Mutating an antibody Fv against ribosomal protein L19

The target, 50S ribosomal protein L19 from Candidatus Rokubacteria bacterium: MAKPKPEKKPATPATSRVLPMELKIGDRLVDETGEREVVGRPYTTAGGKNVRVRVQRIGEPGSRHLRTWGAHERISVKRTTAEEGKR

The starting Fv: VH: EVQLVQSGAEVKKPGSSVKVSCKASGGIFSDSDISWVRQAPGQGLEWMGVIILLLGITNYAQKFQGRVTITADESTSTAYMELSSLRSEDTAVYYCARKSKNFAALLSWGQGTLVTVSS VL: NFMLTQPHSVSESPGKTVTISCTRSSGSIEYVGIQWYQQRPGSAPTTVIYEDTERFSGVPDRFSGSIDSSSNSASLTISGLKTEDEADYYCQSYDFSKIIFVFGGGTKLTVL

Here is the predicted structure of the unmutated complex.
């Protein structure tokens, strides 16, 4: 019986609460206006008190725009769990 | 879908206090930032303060510091705003509003509570 | 702290285009996220534009938002004006470091 075939496992996004500077490209933000993905690295402004990141609506590169948070805020994100060794 | 329902209109005498309630339904209350915004007759919107439930903090506009207290009861999903030492210029419609999660809009608004301060 | 300044009133005829300005007194208006609200008489405000340019759900595409960094202002533009657009309009910004909301003084739009 050949059992070594890789089992297809659904990638289940884990919900995490993160600081805005911890956002990673590919993170999903879900809110009252729908779902967006992070498409740029976060950066600080206002002397480190604010954080900005570029986002877009899923699958709509023309919808890219900036979001801003206070550096202290906690943000709910969906992040696909990374496997060790992933580069 | 979040809905905010406020307590009914009140008539108050100068020097007294008023406490307006704002009951939330839909969504998760404990993650809410609830702001209070008032509007005097014929005037613009005036932000009074916020309670950030997840962090357990409040912040008030300087104009109202010392007279306003914003609280919440998580067991009833209800926020409260109490304004003390009422004056006639405190006559206004008082709104509660819930902030969006990932940007800085007040997206869900209560229906407003008219508070009339008259002698 | 900063202020947001709006014209007190604007008017224009049905079918035409109007622009309502919102000028920030200090600090850059770029990338801070400007919201626009519509308020009809006797009603709570409703969101029209969020994050400078994004229309809220159900808002007609004749409503648009923009930022002009050279004048440090935001604008709400309403094309194809309808009589139902007659309302008060407020811009709003948020100070992320102080955790405060700032509203503009409001603009009464009259559709003649």
């Amino acid at each position: 019986m050949a059992k070594p075939k890789p089992e297809k496992k659904p990638a289940t996004p884990a919900t995490s609460r993160v600081l805005p500077m911890e956002l990673k490209i590919g993170d999903r933000l879900v809110d009252e206006t729908g779902e967006r993905e992070v498409v740029g690295r976060p950066y600080t402004t206002a002397g480190g008190k604010n954080v900005r990141v570029r986002v877009q609506r899923i699958g709509e590169p023309g919808s890219r725009h900036l979001r801003t948070w206070g550096a202290h805020e906690r943000i709910s994100v969906k992040r696909t769990t990374a496997e060790e060794g992933k580069r | 879908e979040v809905q905010l329902v406020q307590s009914g209109a009140e008539v108050k005498k100068p020097g007294s206090s008023v406490k307006v309630s704002c009951k939330a339904s839909g969504g998760i209350f404990s993650d809410s930032d609830i702001s209070w915004v008032r509007q005097a007759p014929g005037q613009g919107l005036e932000w009074m303060g916020v309670i950030i439930l997840l962090l357990g903090i409040t912040n008030y506009a300087q104009k109202f510091q010392g007279r306003v207290t914003i609280t919440a009861d998580e067991s009833t999903s209800t926020a409260y705003m109490e304004l003390s030492s009422l004056r006639s210029e405190d006559t206004a419609v008082y709104y509660c509003a819930r902030k969006s999660k990932n940007f800085a809009a007040l997206l869900s608004w209560g229906q407003g509570t008219l508070v009339t301060v008259s002698s | 702290n900063f202020m947001l300044t709006q014209p007190h009133s604007v008017s224009e005829s049905p079918g035409k285009t109007v622009t309502i300005s919102c000028t920030r007194s200090s600090g850059s208006i770029e990338y801070v996220g400007i919201q626009w609200y519509q308020q009809r008489p006797g009603s709570a405000p409703t969101t029209v534009i969020y994050e400078d340019t994004e229309r809220f759900s159900g808002v007609p595409d004749r409503f648009s938002g923009s930022i002009d960094s050279s004048s440090n202002s935001a604008s709400l533009t309403i094309s194809g004006l309808k009589t139902e657009d007659e309302a008060d309009y407020y811009c709003q910004s948020y100070d992320f470091s102080k955790i405060i909301f700032v509203f503009g003084g409001g603009t009464k739009l009259t559709v003649l």

The site lies mostly on target strands. It combines a basic patch (R52, R57, R67), an exposed stretch from H65 to G70, and acidic residues (D31, E32, E73). Binder residues are marked heavy or light and numbered sequentially along each chain. All structures and outcomes here are computed predictions, not measurements.

Q: The starting Fv is the first parent sequence. What does light E30→Q + Y31→T do in CDR-L1?

A: The pair is predicted to be neutral, and the parent stays. Both original residues hydrogen-bond through their backbones to target R52, and the tyrosine lies against target R52 and L66. The variant cannot be placed reliably, so its contacts are unknown.

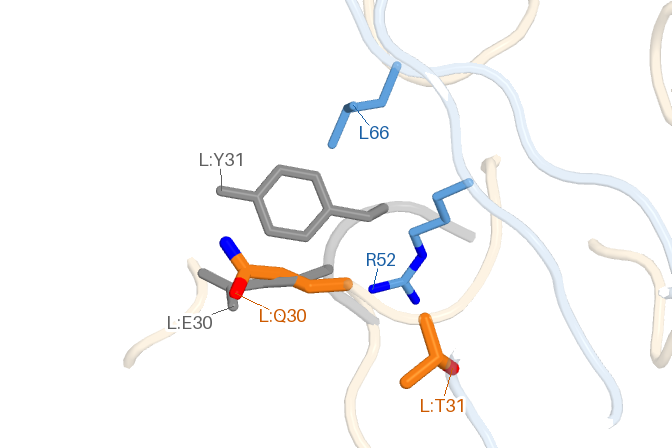
Light E30→Q + Y31→T overlaid on the parent pose near target R52 and L66, with old side chains gray, new ones orange and target residues blue. Dashes in these pictures mark polar contacts in a single prediction; the text follows the consensus of the predictions, so the two can differ.

Q: How does light Y31→D + F56→L, spanning CDR-L1 and CDR-L2, compare?

A: The modelled interface improves greatly, and this becomes the parent sequence. Light D31 trades the tyrosine's partners for hydrogen bonds with target T45, A46 and N50, while light L56 only grazes target T33, where the phenylalanine rested. Light E51 also gains bonds to target T68. A short polar residue may suit position 31, though neither mutation is tested alone.

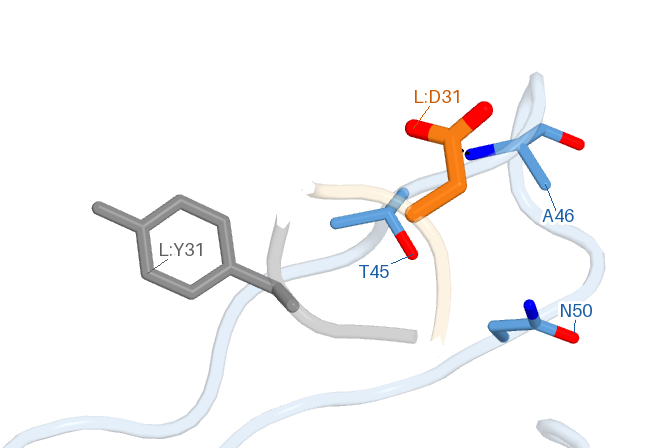
Light Y31→D near target T45, A46 and N50, with the old binder overlaid on the new pose.

Q: What follows from light D31→K + D52→W?

A: It is predicted to be strongly deleterious. No dependable pose emerges, but the mutations remove the aspartate bonded to target A46 and a CDR-L2 salt bridge to target R52. Losing two acids near an arginine is a plausible cost.

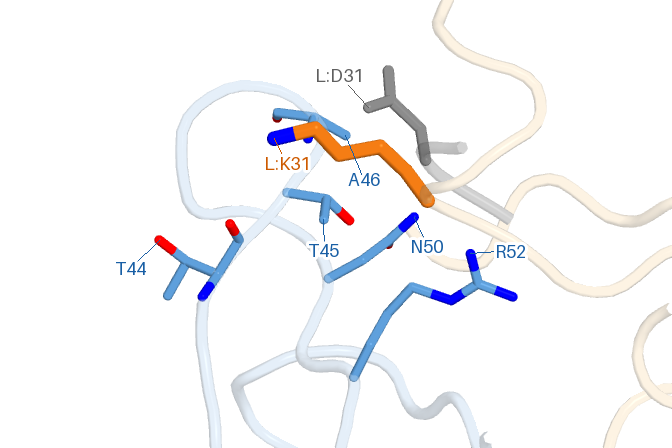
Light D31→K overlaid on the parent pose near target T45, A46, N50 and R52.

Q: What happens with light E51→Y + E54→Y in CDR-L2?

A: The modelled interface deteriorates sharply. In the parent, light E51 hydrogen-bonds to target T68, and light E54 pairs with target R57. The tyrosines' placement is uncertain, but bulky neutral rings probably suit this basic surface poorly.

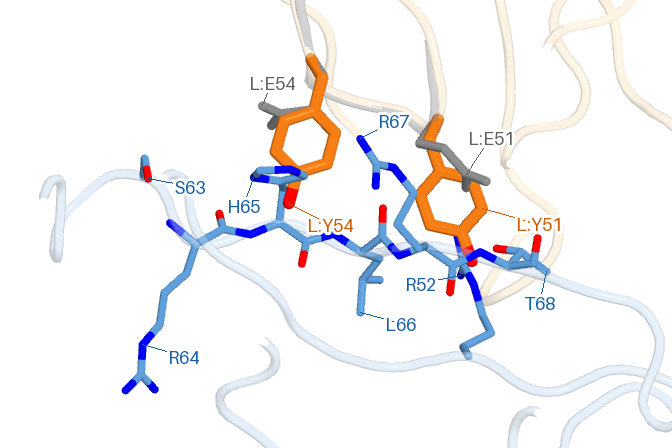
Light E51→Y + E54→Y overlaid on the parent pose near target R52, H65, R67 and T68.

Q: How does heavy F103→E + light D52→V fare?

A: The prediction is strongly deleterious. Heavy F103, in CDR-H3, lies against target D31, T33 and R67; glutamate instead brings a negative charge beside that aspartate. Light V52 loses the salt bridge to target R52. Either change could account for the decline.

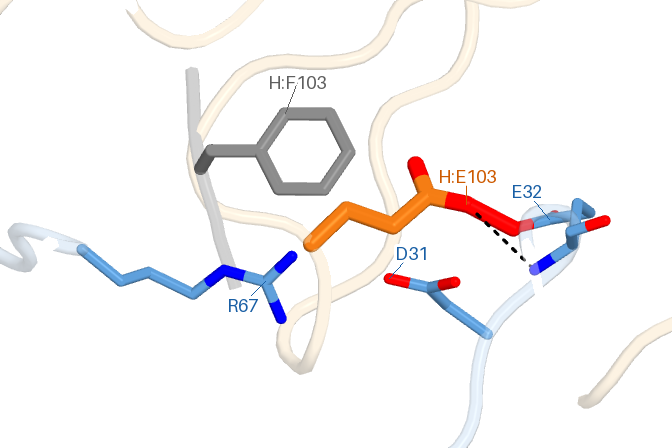
Heavy F103→E near target D31, E32 and R67, with the old binder overlaid on the new pose.

Q: What about light L56→F + F96→E?

A: The modelled interface deteriorates greatly, with no trustworthy pose. Position 56 regains its starting residue, while CDR-L3 loses a ring covering target T68, W69, G70 and E73. A carboxylate would probably cover that patch poorly and could repel target E73.

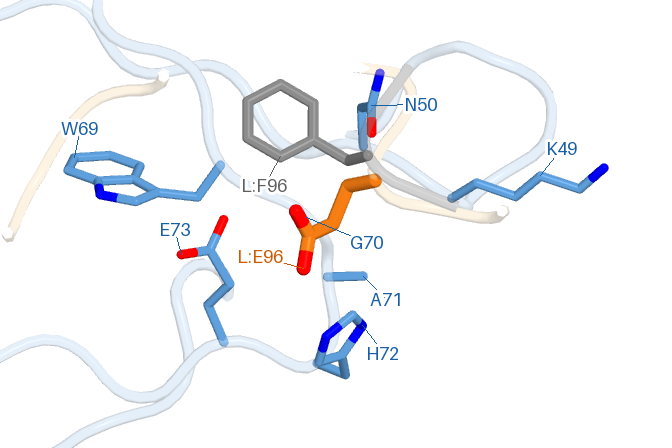
Light F96→E near target W69, G70 and E73.

Q: What is the effect of light Y50→F + E54→Q, in the framework and CDR-L2?

A: It is predicted to be strongly beneficial, and both mutations carry forward. Light F50 still rests on target T33 but lacks the hydroxyl that bonded to target T33 and R36. Light Q54 stays against target H65 without the salt bridge to target R57. These losses do not explain the gain, which may come from light E51 shifting from target T68 to H65 and R67.

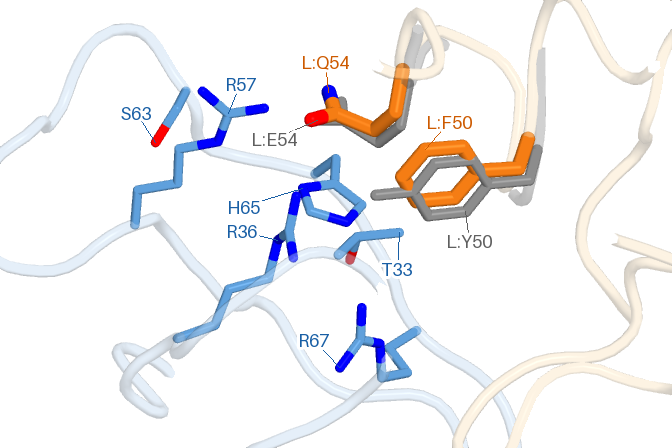
Light Y50→F + E54→Q near target T33, R36, R57 and H65.

Q: How does light G33→N + S97→E, in CDR-L1 and CDR-L3, compare?

A: The predicted effect is neutral, so the parent stands. Light N33 adds hydrogen bonds to target L66 and T68, and light E97 forms a salt bridge with target K49. However, light D31 loses bonds to target T45 and A46, perhaps cancelling the gains.

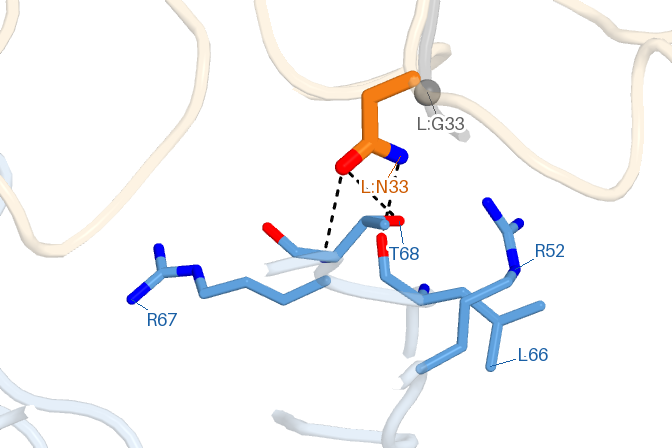
Light G33→N near target R52, L66, R67 and T68.

Q: What does heavy S100→P + N102→G do in CDR-H3?

A: The modelled interface improves, giving a new parent sequence. Proline settles against target E32, which serine only brushed. Glycine gives up the asparagine's contacts with target V30 and D31 and bonds through its backbone to target R67 and E73. Light E51 also gains target R52 and regains T68. A rigid proline and a flexible glycine may together let the loop fit more closely.

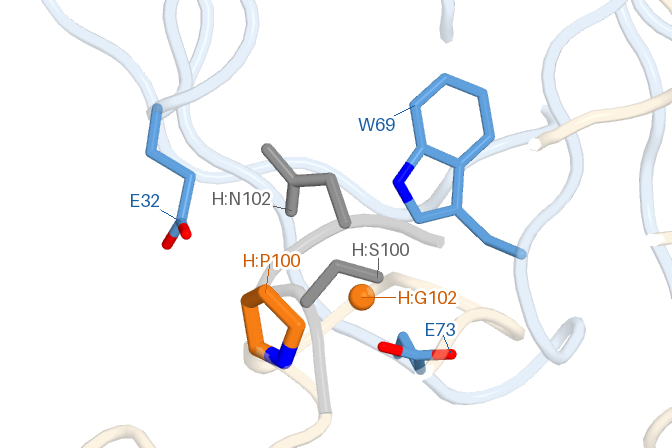
Heavy S100→P + N102→G near target E32, W69 and E73, with the old binder overlaid on the new pose.

Q: What follows from heavy G102→R + light G33→T?

A: This variant is predicted to be strongly deleterious. Heavy R102 exchanges the glycine's bonds for others to target W69 and R74, and sits near the like charge of target R17. Heavy L107 loses target E32. Light position 33 makes little contact either way, so the arginine's bulk and charge are the likelier cause.

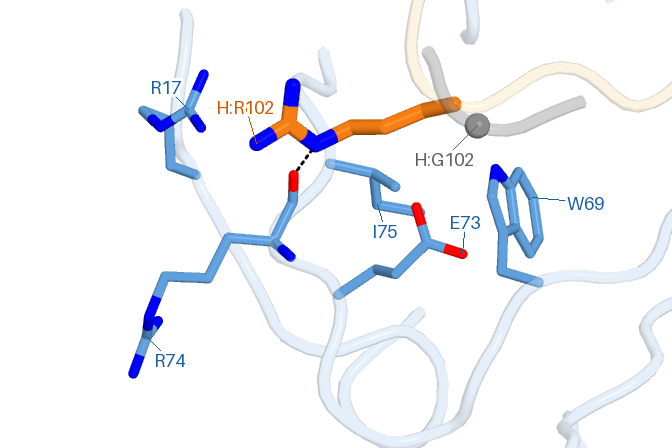
Heavy G102→R near target R17, W69, R74 and I75.

Q: How does heavy F103→K + light D31→T fare?

A: The modelled interface holds about level, and the parent is kept. Heavy K103 forms a salt bridge with target D31, possibly offset by its closeness to target R67. Light T31 preserves the backbone bonds to target T45 and N50, which evidently do not require aspartate.

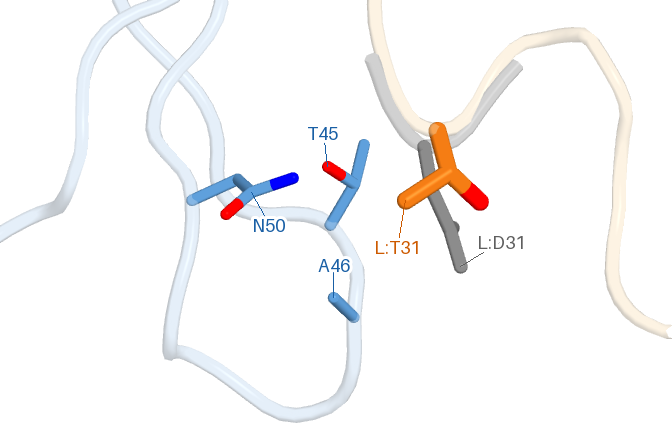
Light D31→T near target T45, A46 and N50.

Q: What happens with light D31→L + V32→I?

A: A large deterioration is predicted. Light L31 touches target T45 but loses the position's hydrogen bonds, and light I32 no longer rests on target T68. Heavy G102 and light E51 also lose bonds, suggesting that the larger nonpolar pair disturbs the fit beyond CDR-L1.

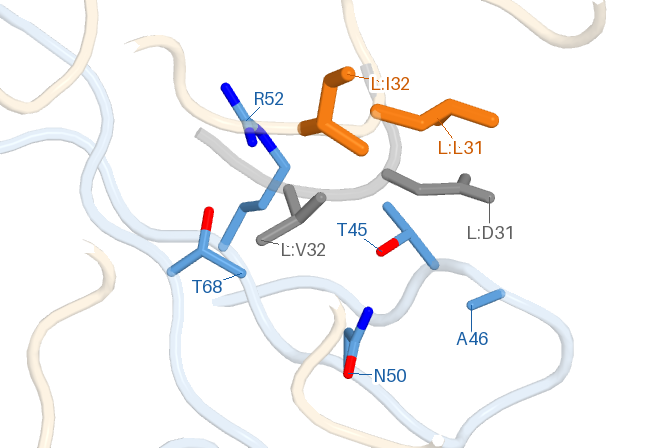
Light D31→L + V32→I near target T45, N50, R52 and T68.

Q: What is the effect of light E51→T + R55→E?

A: The pair is predicted to be highly deleterious. Light E51 bridges target R52 and R67 and bonds to T68, whereas the shorter, uncharged threonine bonds only to the backbone of target L66. Light R55 scarcely reached target R57, and its replacement's contact with target H65 apparently cannot compensate.

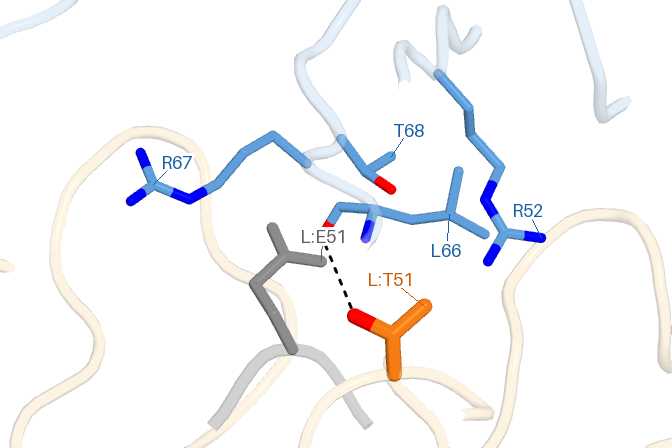
Light E51→T near target R52, L66, R67 and T68.

Q: How does light E30→G + Q54→E compare?

A: It is predicted to be neutral and is not kept. Light G30 retains the backbone bond to target R52, which needs no side chain. In this parent, light Q54 already hydrogen-bonds to target R57 and H65, so a salt bridge to that arginine seems to add little.

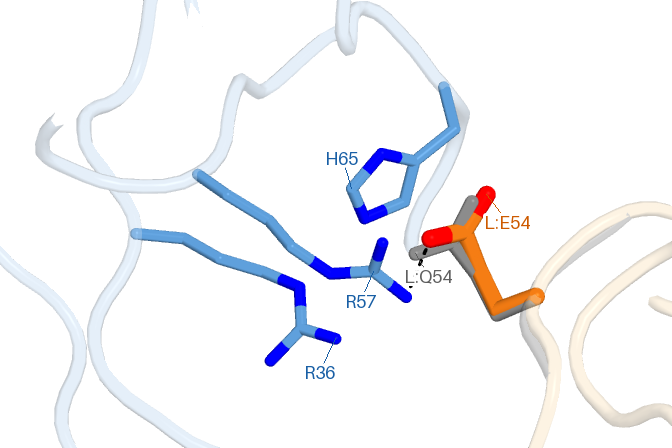
Light Q54→E near target R36, R57 and H65.

Q: What about heavy G102→M + light Q54→E?

A: The modelled interface deteriorates markedly. Heavy M102 contacts target W69 and I75 in place of R67 and E73, and heavy L107 again loses target E32. Light E54 makes the same contacts as in the preceding neutral variant, which points toward bulk at heavy 102, even without charge.

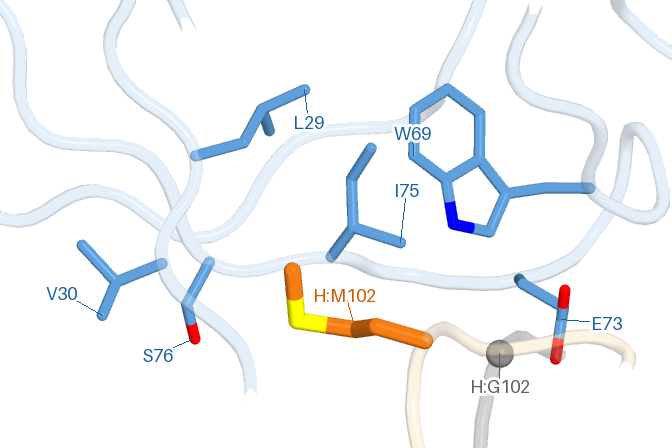
Heavy G102→M near target W69, E73 and I75.

The best design by prediction, far ahead of the start, carries heavy S100→P + N102→G and light Y31→D + Y50→F + E54→Q + F56→L: VH: EVQLVQSGAEVKKPGSSVKVSCKASGGIFSDSDISWVRQAPGQGLEWMGVIILLLGITNYAQKFQGRVTITADESTSTAYMELSSLRSEDTAVYYCARKPKGFAALLSWGQGTLVTVSS VL: NFMLTQPHSVSESPGKTVTISCTRSSGSIEDVGIQWYQQRPGSAPTTVIFEDTQRLSGVPDRFSGSIDSSSNSASLTISGLKTEDEADYYCQSYDFSKIIFVFGGGTKLTVL

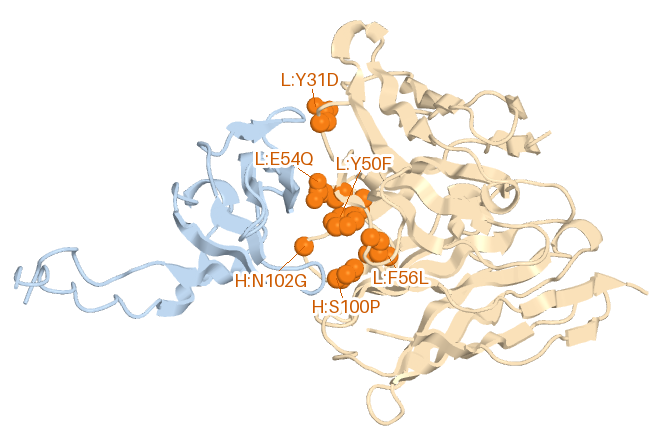
The whole final complex, with the target pale blue, the binder pale orange and side chains that differ from the start as orange spheres.

Because the mutations come in pairs, preferences at single positions are inferences. The predictions favor acids at light 51 and 52 facing the target's basic patch, and phenylalanines at light 50 and 96 against target T33 and the W69 region. Light 31 appears to suit a short polar residue whose backbone reaches target T45 and N50, while light 54 accepts glutamine or glutamate. In CDR-H3, they favor proline at heavy 100 against target E32 and glycine at heavy 102, with phenylalanine or lysine at heavy 103.

They disfavor long side chains at heavy 102, leucine or lysine at light 31, removal of the light 51 and 52 carboxylates, and new acids at heavy 103 or light 96, near the target's own.